Q: What surface does this minibinder cover on its target, a glycosyltransferase family 25 protein from Gammaproteobacteria?

Target: MRNLKSIYILSVKGSPRQANFKTFPFKYSFFYAISLDQLDVFDDDASFNKYKRIVRNTEKSCTLSHISIAKDFLGKNHDWLIILEDDAVIVGDFEKLLSSLDNHKFNRPTALIIGHSKTDPRFSIVQRLKQPLYNPFYIGDFRFGKKEVNYIGTVSYILNYPAAQILAKMDRPYWVADDWIEIEKKGINVFHIEENIIYENLDGVSSTGNKVYIRHDIYKKPISNIMSIIYHQVKFFLKEKCHF

Starting binder: MRYLSDDEADRIAREAEAILNSSDSDSEESARRLERLYRRAKDYVDNGQVRSPFVQYVIHQARKKIKERRRRR

Modelled complex:
């Protein structure tokens, strides 16, 4: 039996970024971000106690919007919730990934991170070497697993139905949307795809993001990057190959 | 666009802290003063323009006090 999938694109009402999806070949829905005047449900006290800073209104809106998407998804009674932000750029085989979900099932609440925000895909090899994939498994031809440090951002990820139920039940959230450690504490297993298929579009003001990314490339800090790669590869070998 | 300088943010936070610690912090006058100070800083804090941990803490306490007073009414 083929799994049913719901694709949501999180956007802001009236945003010109919605035009980027006019030729998107998959059935999807836009979901409009929670208005900045509807943030009272967010738990400011718990949030400040956790982060030691005031969480910005746009960050609160993002968290509440992802929860609201999960709530809406439950009404459709589908198997897989797929979320893209409106600046998502597909660089990998998204169609093949969607087809691979047709026959795959997790018994536990599961989140699959398939995108990386604020990151230039040209340096994906450095990213993979610095953050090796632990306890790998396959969904079709795609390799997933655990990373020691979760990727930043929510540009694209996938929830199964039980994970969406957990997210939808949160009535006073206090966490920022990409705080995957907090998400794991709620009982959702978080896995990362080995090769991200979605990246954040850095166009417009992406020169700031591109400049930051260029500064972190192998040519700008080669010794630091090489030492980081060696450290993480040795740690990976000891942990995965020698079971330490 | 006008920005809030570090010195101005610090002065707002110190004045708000004094109100929060005063013996008449629950009075209507203190509430009006606190809300005015909060409004002066609110947009800059919400936009991430004010990074000082002291200012962030005091503005958070002011927001908390304002919300508590609204519930009592």
């Amino acid at each position: 039996m083929r799994n049913l999938k719901s694709i949501y694109i999180l956007s802001v009402k009236g945003s010109p970024r919605q035009a980027n999806f006019k030729t998107f070949p998959f059935k999807y829905s836009f979901f409009y971000a929670i208005s900045l005047d509807q943030l009272d449900v967010f738990d400011d006290d718990a949030s400040f106690n956790k982060y030691k800073r005031i969480v910005r209104n746009t960050e609160k809106s993002c968290t509440l919007s992802h929860i609201s998407i999960a709530k809406d998804f439950l009404g459709k009674n589908h198997d897989w919730l797929i979320i893209l932000e409106d600046d998502a750029v597909i660089v990998g085989d998204f169609e093949k990934l969607l087809s691979s979900l047709d026959n795959h099932k997790f018994n536990r609440p599961t989140a699959l991170i398939i995108g990386h925000s604020k990151t230039d895909p040209r340096f994906s090899i450095v990213q993979r070497l610095k953050q090796p994939l632990y306890n790998p498994f396959y969904i079709g031809d795609f390799r997933f697993g655990k990373k020691e440090v979760n990727y930043i951002g929510t540009v694209s990820y996938i929830l199964n139905y039980p994970a969406a139920q957990i997210l939808a039940k949160m009535d006073r959230p206090y966490w920022v949307a990409d705080d995957w450690i907090e998400i794991e504490k709620k009982g959702i297993n978080v896995f990362h795809i080995e090769e991200n298929i979605i990246y954040e579009n850095l166009d417009g003001v992406s020169s700031t993001g591109n400049k930051v990314y260029i500064r972190h490339d192998i040519y700008k800090k080669p010794i630091s990057n090489i030492m980081s790669i060696i450290y993480h590869q040795v740690k990976f070998f000891l942990k995965e190959k020698c079971h330490f | 666009m006008r920005y809030l300088s570090d010195d101005e943010a610090d002065r707002i936070a110190r004045e708000a802290e004094a109100i929060l610690n005063s013996s008449d912090s629950d009075s209507e006058e203190s509430a009006r003063r606190l809300e005015r100070l909060y409004r002066r800083a609110k947009d800059y804090v919400d936009n991430g323009q004010v990074r000082s941990p002291f200012v962030q803490y005091v503005i958070h306490q002011a927001r908390k006090k304002i919300k508590e007073r609204r519930r009592r009414r």

A: It covers a patch of helix and loop with an acidic pair, Asp44 and Asp45, hydrophobic Phe48 and Ile54, polar Asn57, and basic Arg53, Arg56 and Lys60. All structures and outcomes here are computed, and none is measured.

Q: How does the starting binder meet that patch?

A: From its helix 2, Val45 rests on target Ile54 and Asp46 hydrogen-bonds to target Asn57. From helix 3, Gln56 lies against target Arg53 and bonds to the backbone of Ile54. Binder Tyr57 and Ile59 cover target Phe48 and Ile54 respectively, while His60 touches both and hydrogen-bonds to target Asp45. Binder Lys64 also meets Asp45, and Arg63 and Lys67 form salt bridges with target Asp44.

Every trial changes the template, meaning the best binder so far.

Q: What comes of changing asparagine 47 to glutamate, tyrosine 57 to isoleucine and histidine 60 to arginine?

A: The variant ranks worse, and the model cannot place it reliably. Both binder rings that lie against target Phe48 are gone, which may matter more than Asn47's faint contact with target Arg56.

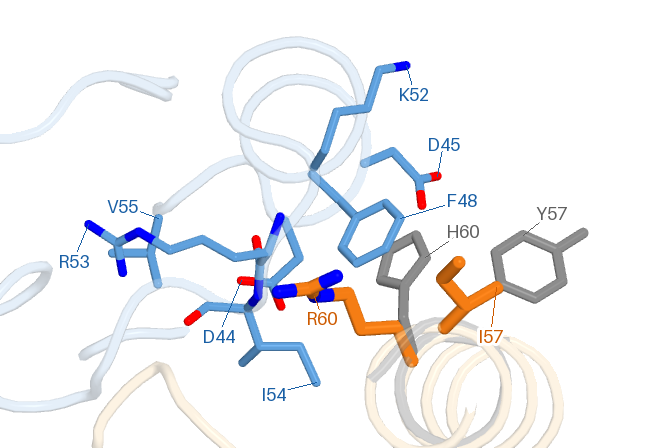
Binder histidine 60 to arginine and tyrosine 57 to isoleucine are overlaid on the template's pose near target Asp45, Phe48 and Ile54, with old side chains gray, new ones orange and target residues blue. Only one of the repeated predictions is pictured each time, with dashes for its possible hydrogen bonds; the text follows the consensus of the predictions, so the two can differ.

Q: What about glutamine 56 to leucine, histidine 60 to phenylalanine and lysine 64 to arginine?

A: Predicted binding is reduced, with no dependable pose. Arginine keeps the charge at 64, but leucine and phenylalanine side chains cannot hydrogen-bond to the target's Ile54 backbone and Asp45, a plausible cost.

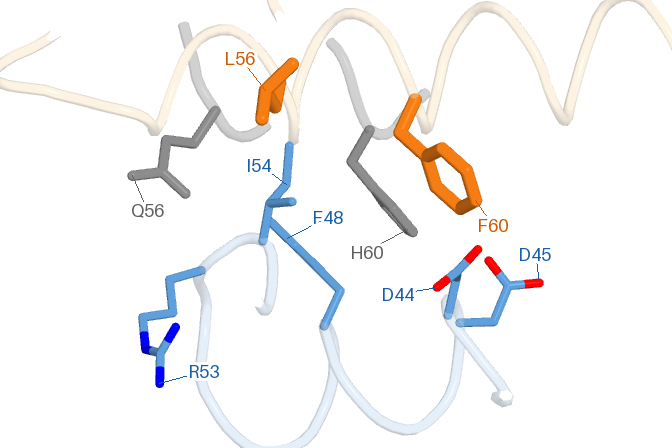
Binder histidine 60 to phenylalanine and glutamine 56 to leucine, overlaid on the template's pose near target Asp45, Arg53 and Ile54.

Q: And lysine 42 to glutamine with lysine 67 to tyrosine?

A: This scores below the template, and its placement is uncertain. Binder Lys42, in helix 2, only grazes target Asn57, so the likelier cause is losing the positive charge that pairs with target Asp44.

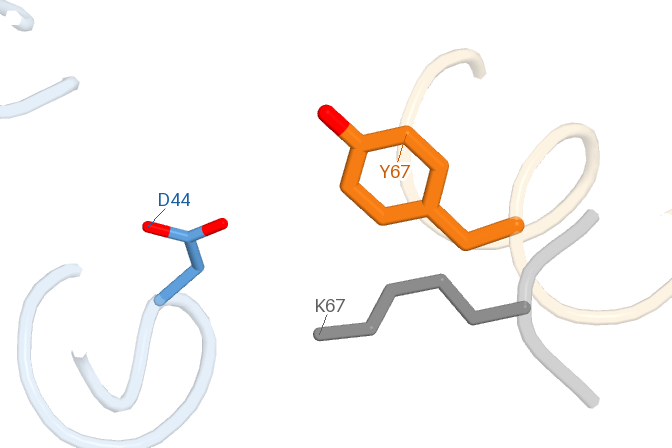
Binder lysine 67 to tyrosine, beside target Asp44.

Q: How do lysine 42 to leucine, aspartate 46 to glutamate and arginine 63 to tryptophan fare?

A: Computed binding goes down, and no clear pose emerges. Tryptophan cannot replace the salt bridge to target Asp44, and the longer glutamate may fit poorly against target Asn57.

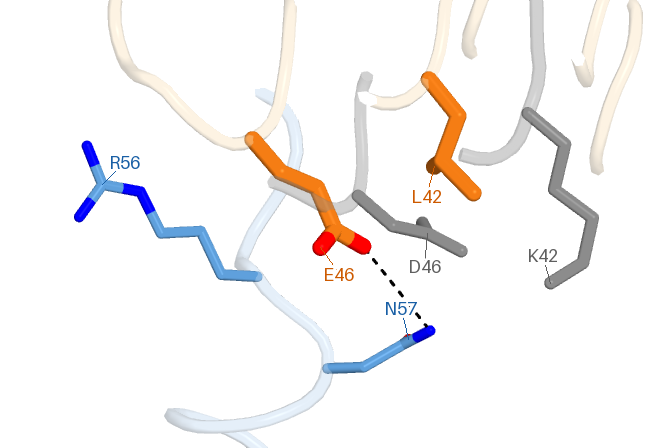
Binder aspartate 46 to glutamate and lysine 42 to leucine, near target Arg56 and Asn57.

Q: What follows from lysine 42 to arginine, histidine 60 to glycine and arginine 63 to glutamate?

A: By the model, this variant is less likely to bind, and its position is unresolved. Glycine removes the ring touching target Asp45, Phe48 and Ile54 and can weaken a helix. Glutamate might suit nearby target Lys60, but would probably repel Asp44.

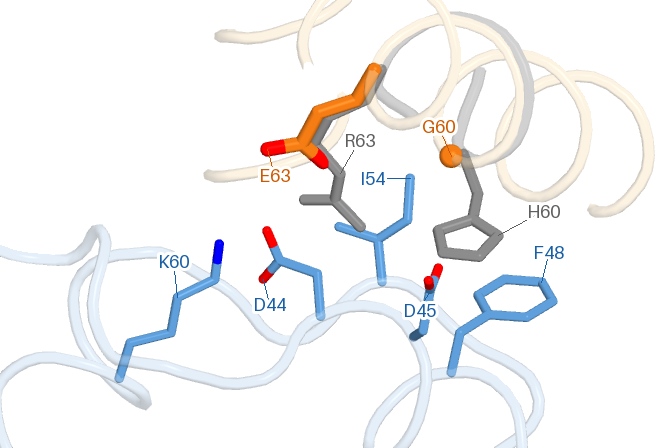
Binder histidine 60 to glycine and arginine 63 to glutamate, overlaid on the template's pose near target Asp44, Phe48 and Lys60.

Q: And aspartate 46 to leucine with arginine 63 to lysine?

A: The pair ranks worse and has no trustworthy pose. Leucine gives up the hydrogen bond to target Asn57. Lysine stays positive but may engage target Asp44 less well than arginine's broad tip. Either could be responsible.

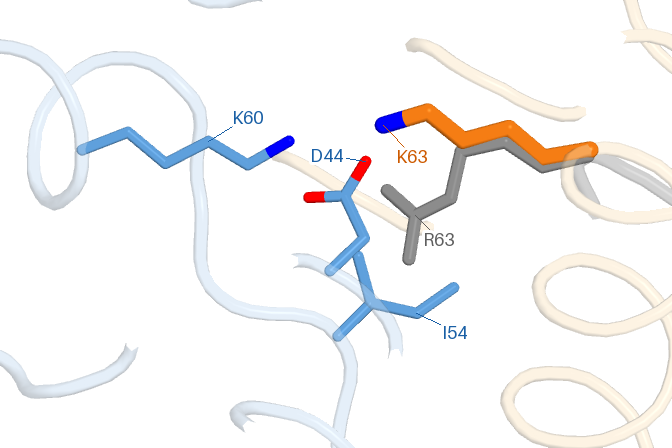
Binder arginine 63 to lysine, overlaid on the template's pose near target Asp44, Ile54 and Lys60.

Q: What about aspartate 46 to glycine, arginine 63 to serine and lysine 67 to methionine?

A: Predicted binding is reduced, and the model settles on no firm arrangement. The likely reason is that target Asp44 loses its positive partners while target Asn57 loses the aspartate bonded to it.

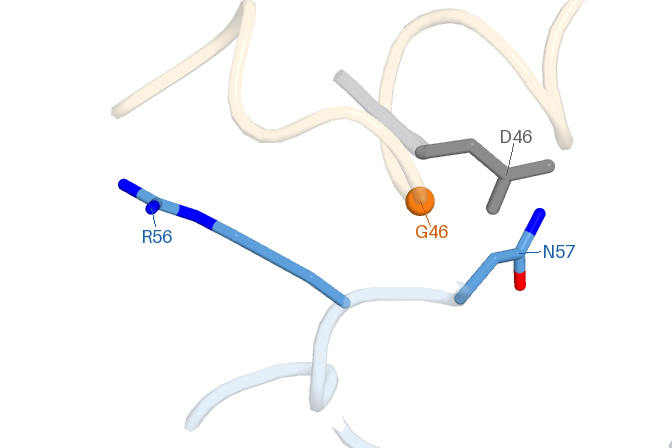
Binder aspartate 46 to glycine, near target Arg56 and Asn57.

Q: How do alanine 18 to valine, lysine 42 to phenylalanine and arginine 69 to tyrosine fare?

A: The variant ranks better and becomes the template. Binder Phe42 lies against target Asn57, which lysine only grazes, and binder Asp46 shifts its hydrogen bond to that residue's backbone. Positions 18 and 69 make no lasting target contact, so the ring's broad face is the likeliest contributor, though it is not tested alone.

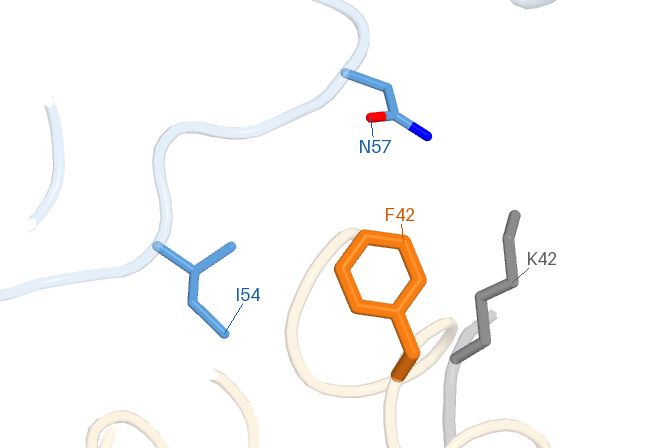
Binder lysine 42 to phenylalanine, near target Ile54 and Asn57.

Q: What comes of asparagine 47 to arginine with glutamine 56 to histidine?

A: Computed binding goes up sharply, and both changes enter the template. Binder His56 keeps glutamine's contact with target Arg53 and its bond to the Ile54 backbone, and now also presses against Ile54. Binder Phe42 reaches Ile54 too, as His60 leaves it, and position 47 loses its light touch on target Arg56. A ring that both packs and hydrogen-bonds seems to suit this target loop, although Arg47 may share the credit.

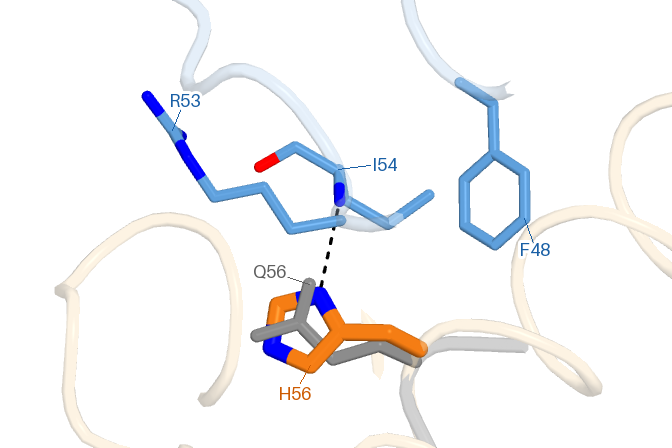
Binder glutamine 56 to histidine, near target Phe48, Arg53 and Ile54.

Q: And aspartate 46 to histidine with arginine 63 to alanine?

A: This scores far below the template. Binder His46 touches target Ile54 and Asn57, but leaves Arg56 and bonds to the backbone of Val55 instead of Asn57. Binder Phe42 loses target Asn57, though His60 regains Ile54. Alanine is too short to reach target Asp44, and the new contacts apparently cannot offset the lost ones, including that salt bridge.

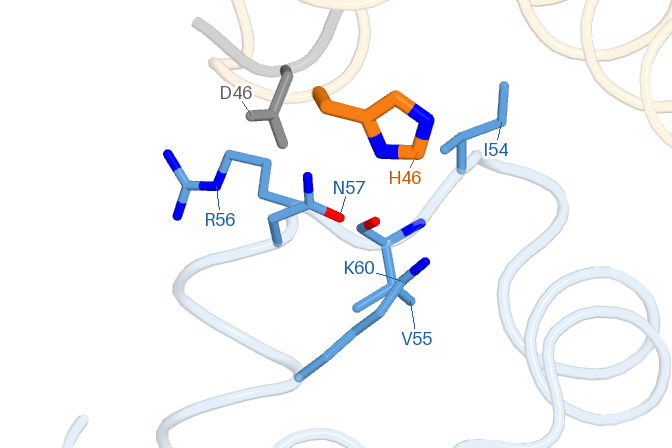
Binder aspartate 46 to histidine, near target Ile54, Val55, Arg56 and Asn57.

Q: What about arginine 63 to isoleucine with lysine 67 to glutamine?

A: Predicted binding is greatly reduced. The salt bridges to target Asp44 vanish, with Gln67 merely brushing it and Ile63 just reaching target Ile54. Binder Phe42 and His56 also stop packing against Ile54, although His60 recovers its bond to target Asp45. This suggests that charge pairing at Asp44 helps seat the wider interface.

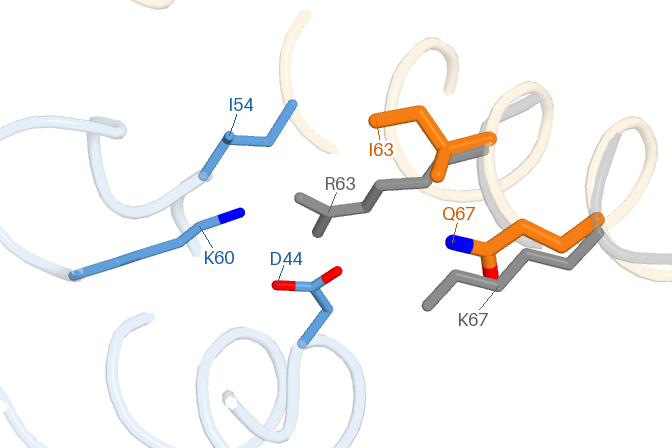
Binder arginine 63 to isoleucine and lysine 67 to glutamine, near target Asp44, Ile54 and Lys60.

Q: What follows from histidine 56 to valine and isoleucine 59 to methionine?

A: The variant ranks far worse and cannot be placed with confidence. In the template, both positions rest on target Ile54. Valine's side chain cannot bond to that residue's backbone, and flexible methionine may fit less snugly than isoleucine.

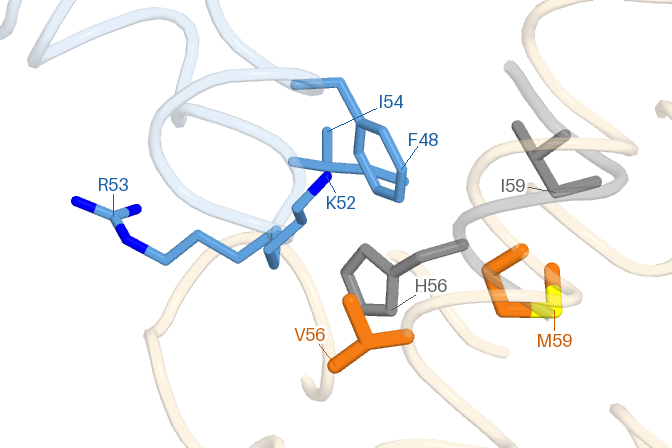
Binder histidine 56 to valine and isoleucine 59 to methionine, near target Phe48, Arg53 and Ile54.

Q: How do methionine 1 to aspartate, histidine 60 to tyrosine and tyrosine 69 to arginine fare?

A: Computed binding goes down. Binder Tyr60 keeps histidine's contacts with target Asp45 and Phe48, adding a hydrogen bond to Asp45 and contact with Ile54, while binder Phe42 loses Ile54. Positions 1 and 69 have no stable target contact before or after. The contacts do not readily explain this result.

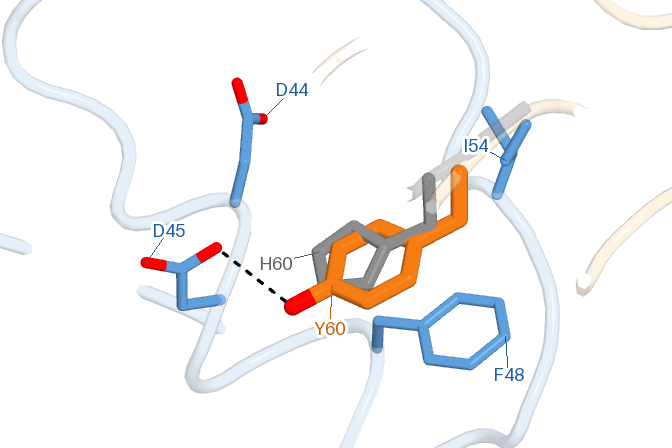
Binder histidine 60 to tyrosine, near target Asp45, Phe48 and Ile54.

Q: And arginine 63 to glutamine, lysine 64 to arginine and lysine 67 to arginine?

A: The model rates this less likely to bind. Binder Arg64 and Arg67 gain salt bridges to target Asp45, His60 hydrogen-bonds to it, and Arg67 keeps the bridge to target Asp44. However, Gln63 scarcely reaches Asp44, and binder His56 loses its packing against target Ile54. Extra pairing with Asp45 seems not to make up for Arg63.

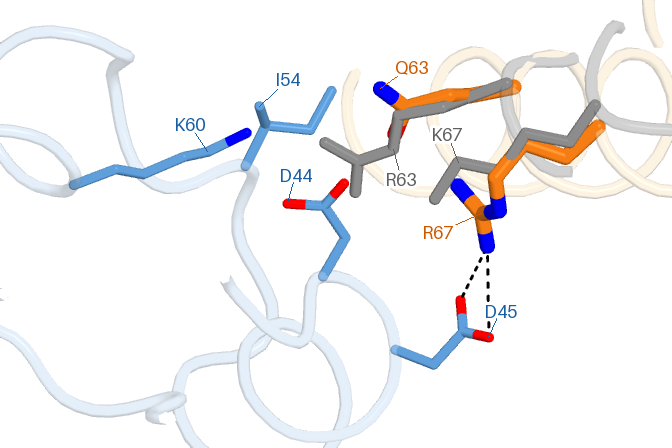
Binder arginine 63 to glutamine and lysine 67 to arginine, near target Asp44 and Asp45.

Q: What comes of aspartate 46 to leucine, glycine 48 to phenylalanine and lysine 67 to serine?

A: It scores far below the template, without a reliable pose. The side chains that bond to target Asn57 and Asp44 are removed. Binder Gly48 sits in a loop skimming target Arg56, where a bulky ring may also crowd the interface or strain the turn.

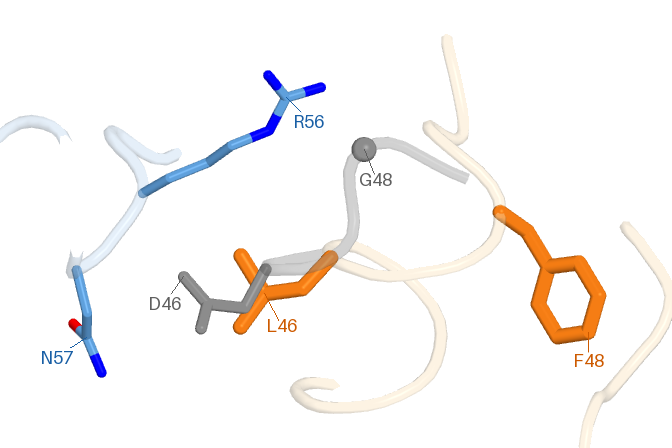
Binder aspartate 46 to leucine and glycine 48 to phenylalanine, near target Arg56 and Asn57.

Q: What about aspartate 10 to glutamate, aspartate 43 to proline and lysine 67 to arginine?

A: Predicted binding is improved, and this becomes the template. Like lysine, Arg67 forms a salt bridge with target Asp44. Binder His60 regains target Ile54 as Phe42 leaves it. Positions 10 and 43, in helices 1 and 2, make no persistent target contact. Arginine's reach or a proline-induced adjustment of helix 2 might help, but the contacts leave the cause open.

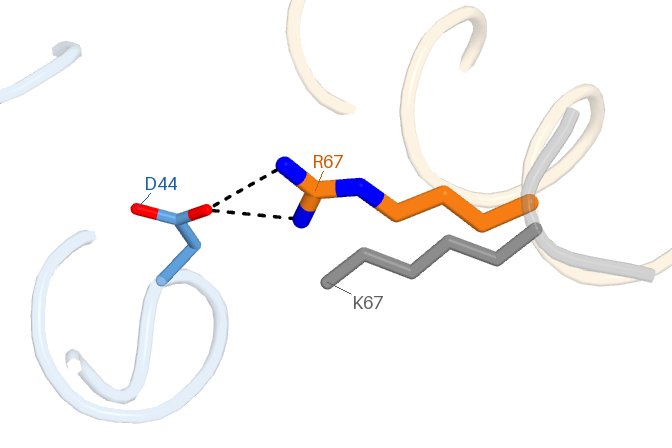
Binder lysine 67 to arginine, beside target Asp44.

Q: Which design is best overall?

A: That latest template, which ranks far better than the start and has a confidently predicted interface. It carries Glu10, Val18, Phe42, Pro43, Arg47, His56, Arg67 and Tyr69.

Final binder: MRYLSDDEAERIAREAEVILNSSDSDSEESARRLERLYRRAFPYVDRGQVRSPFVHYVIHQARKKIREYRRRR

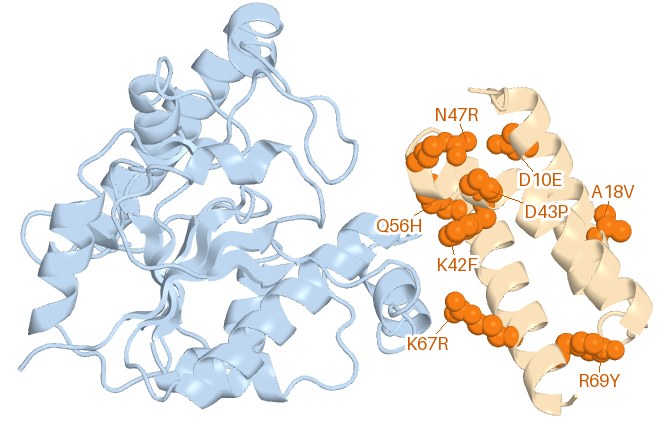
The whole final complex, with the target pale blue, the binder pale orange and side chains that differ from the start as orange spheres.

Q: So what does this target want from a binder?

A: The predictions favor positive side chains facing target Asp44: arginine at binder position 63, despite nearby target Lys60, and arginine or lysine at 67. They favor histidine at 56, packing and hydrogen-bonding at target Ile54, and at 60, spanning target Asp45, Phe48 and Ile54. Against target Asn57, they prefer binder Asp46 and Phe42. Binder Val45, Tyr57 and Ile59 cover the hydrophobic residues, with Lys64 beside target Asp45.

They disfavor removing the charge at 63 or 67, replacing Asp46 or His60, and putting a purely hydrophobic side chain at 56. Since every trial combines changes, each preference remains an inference.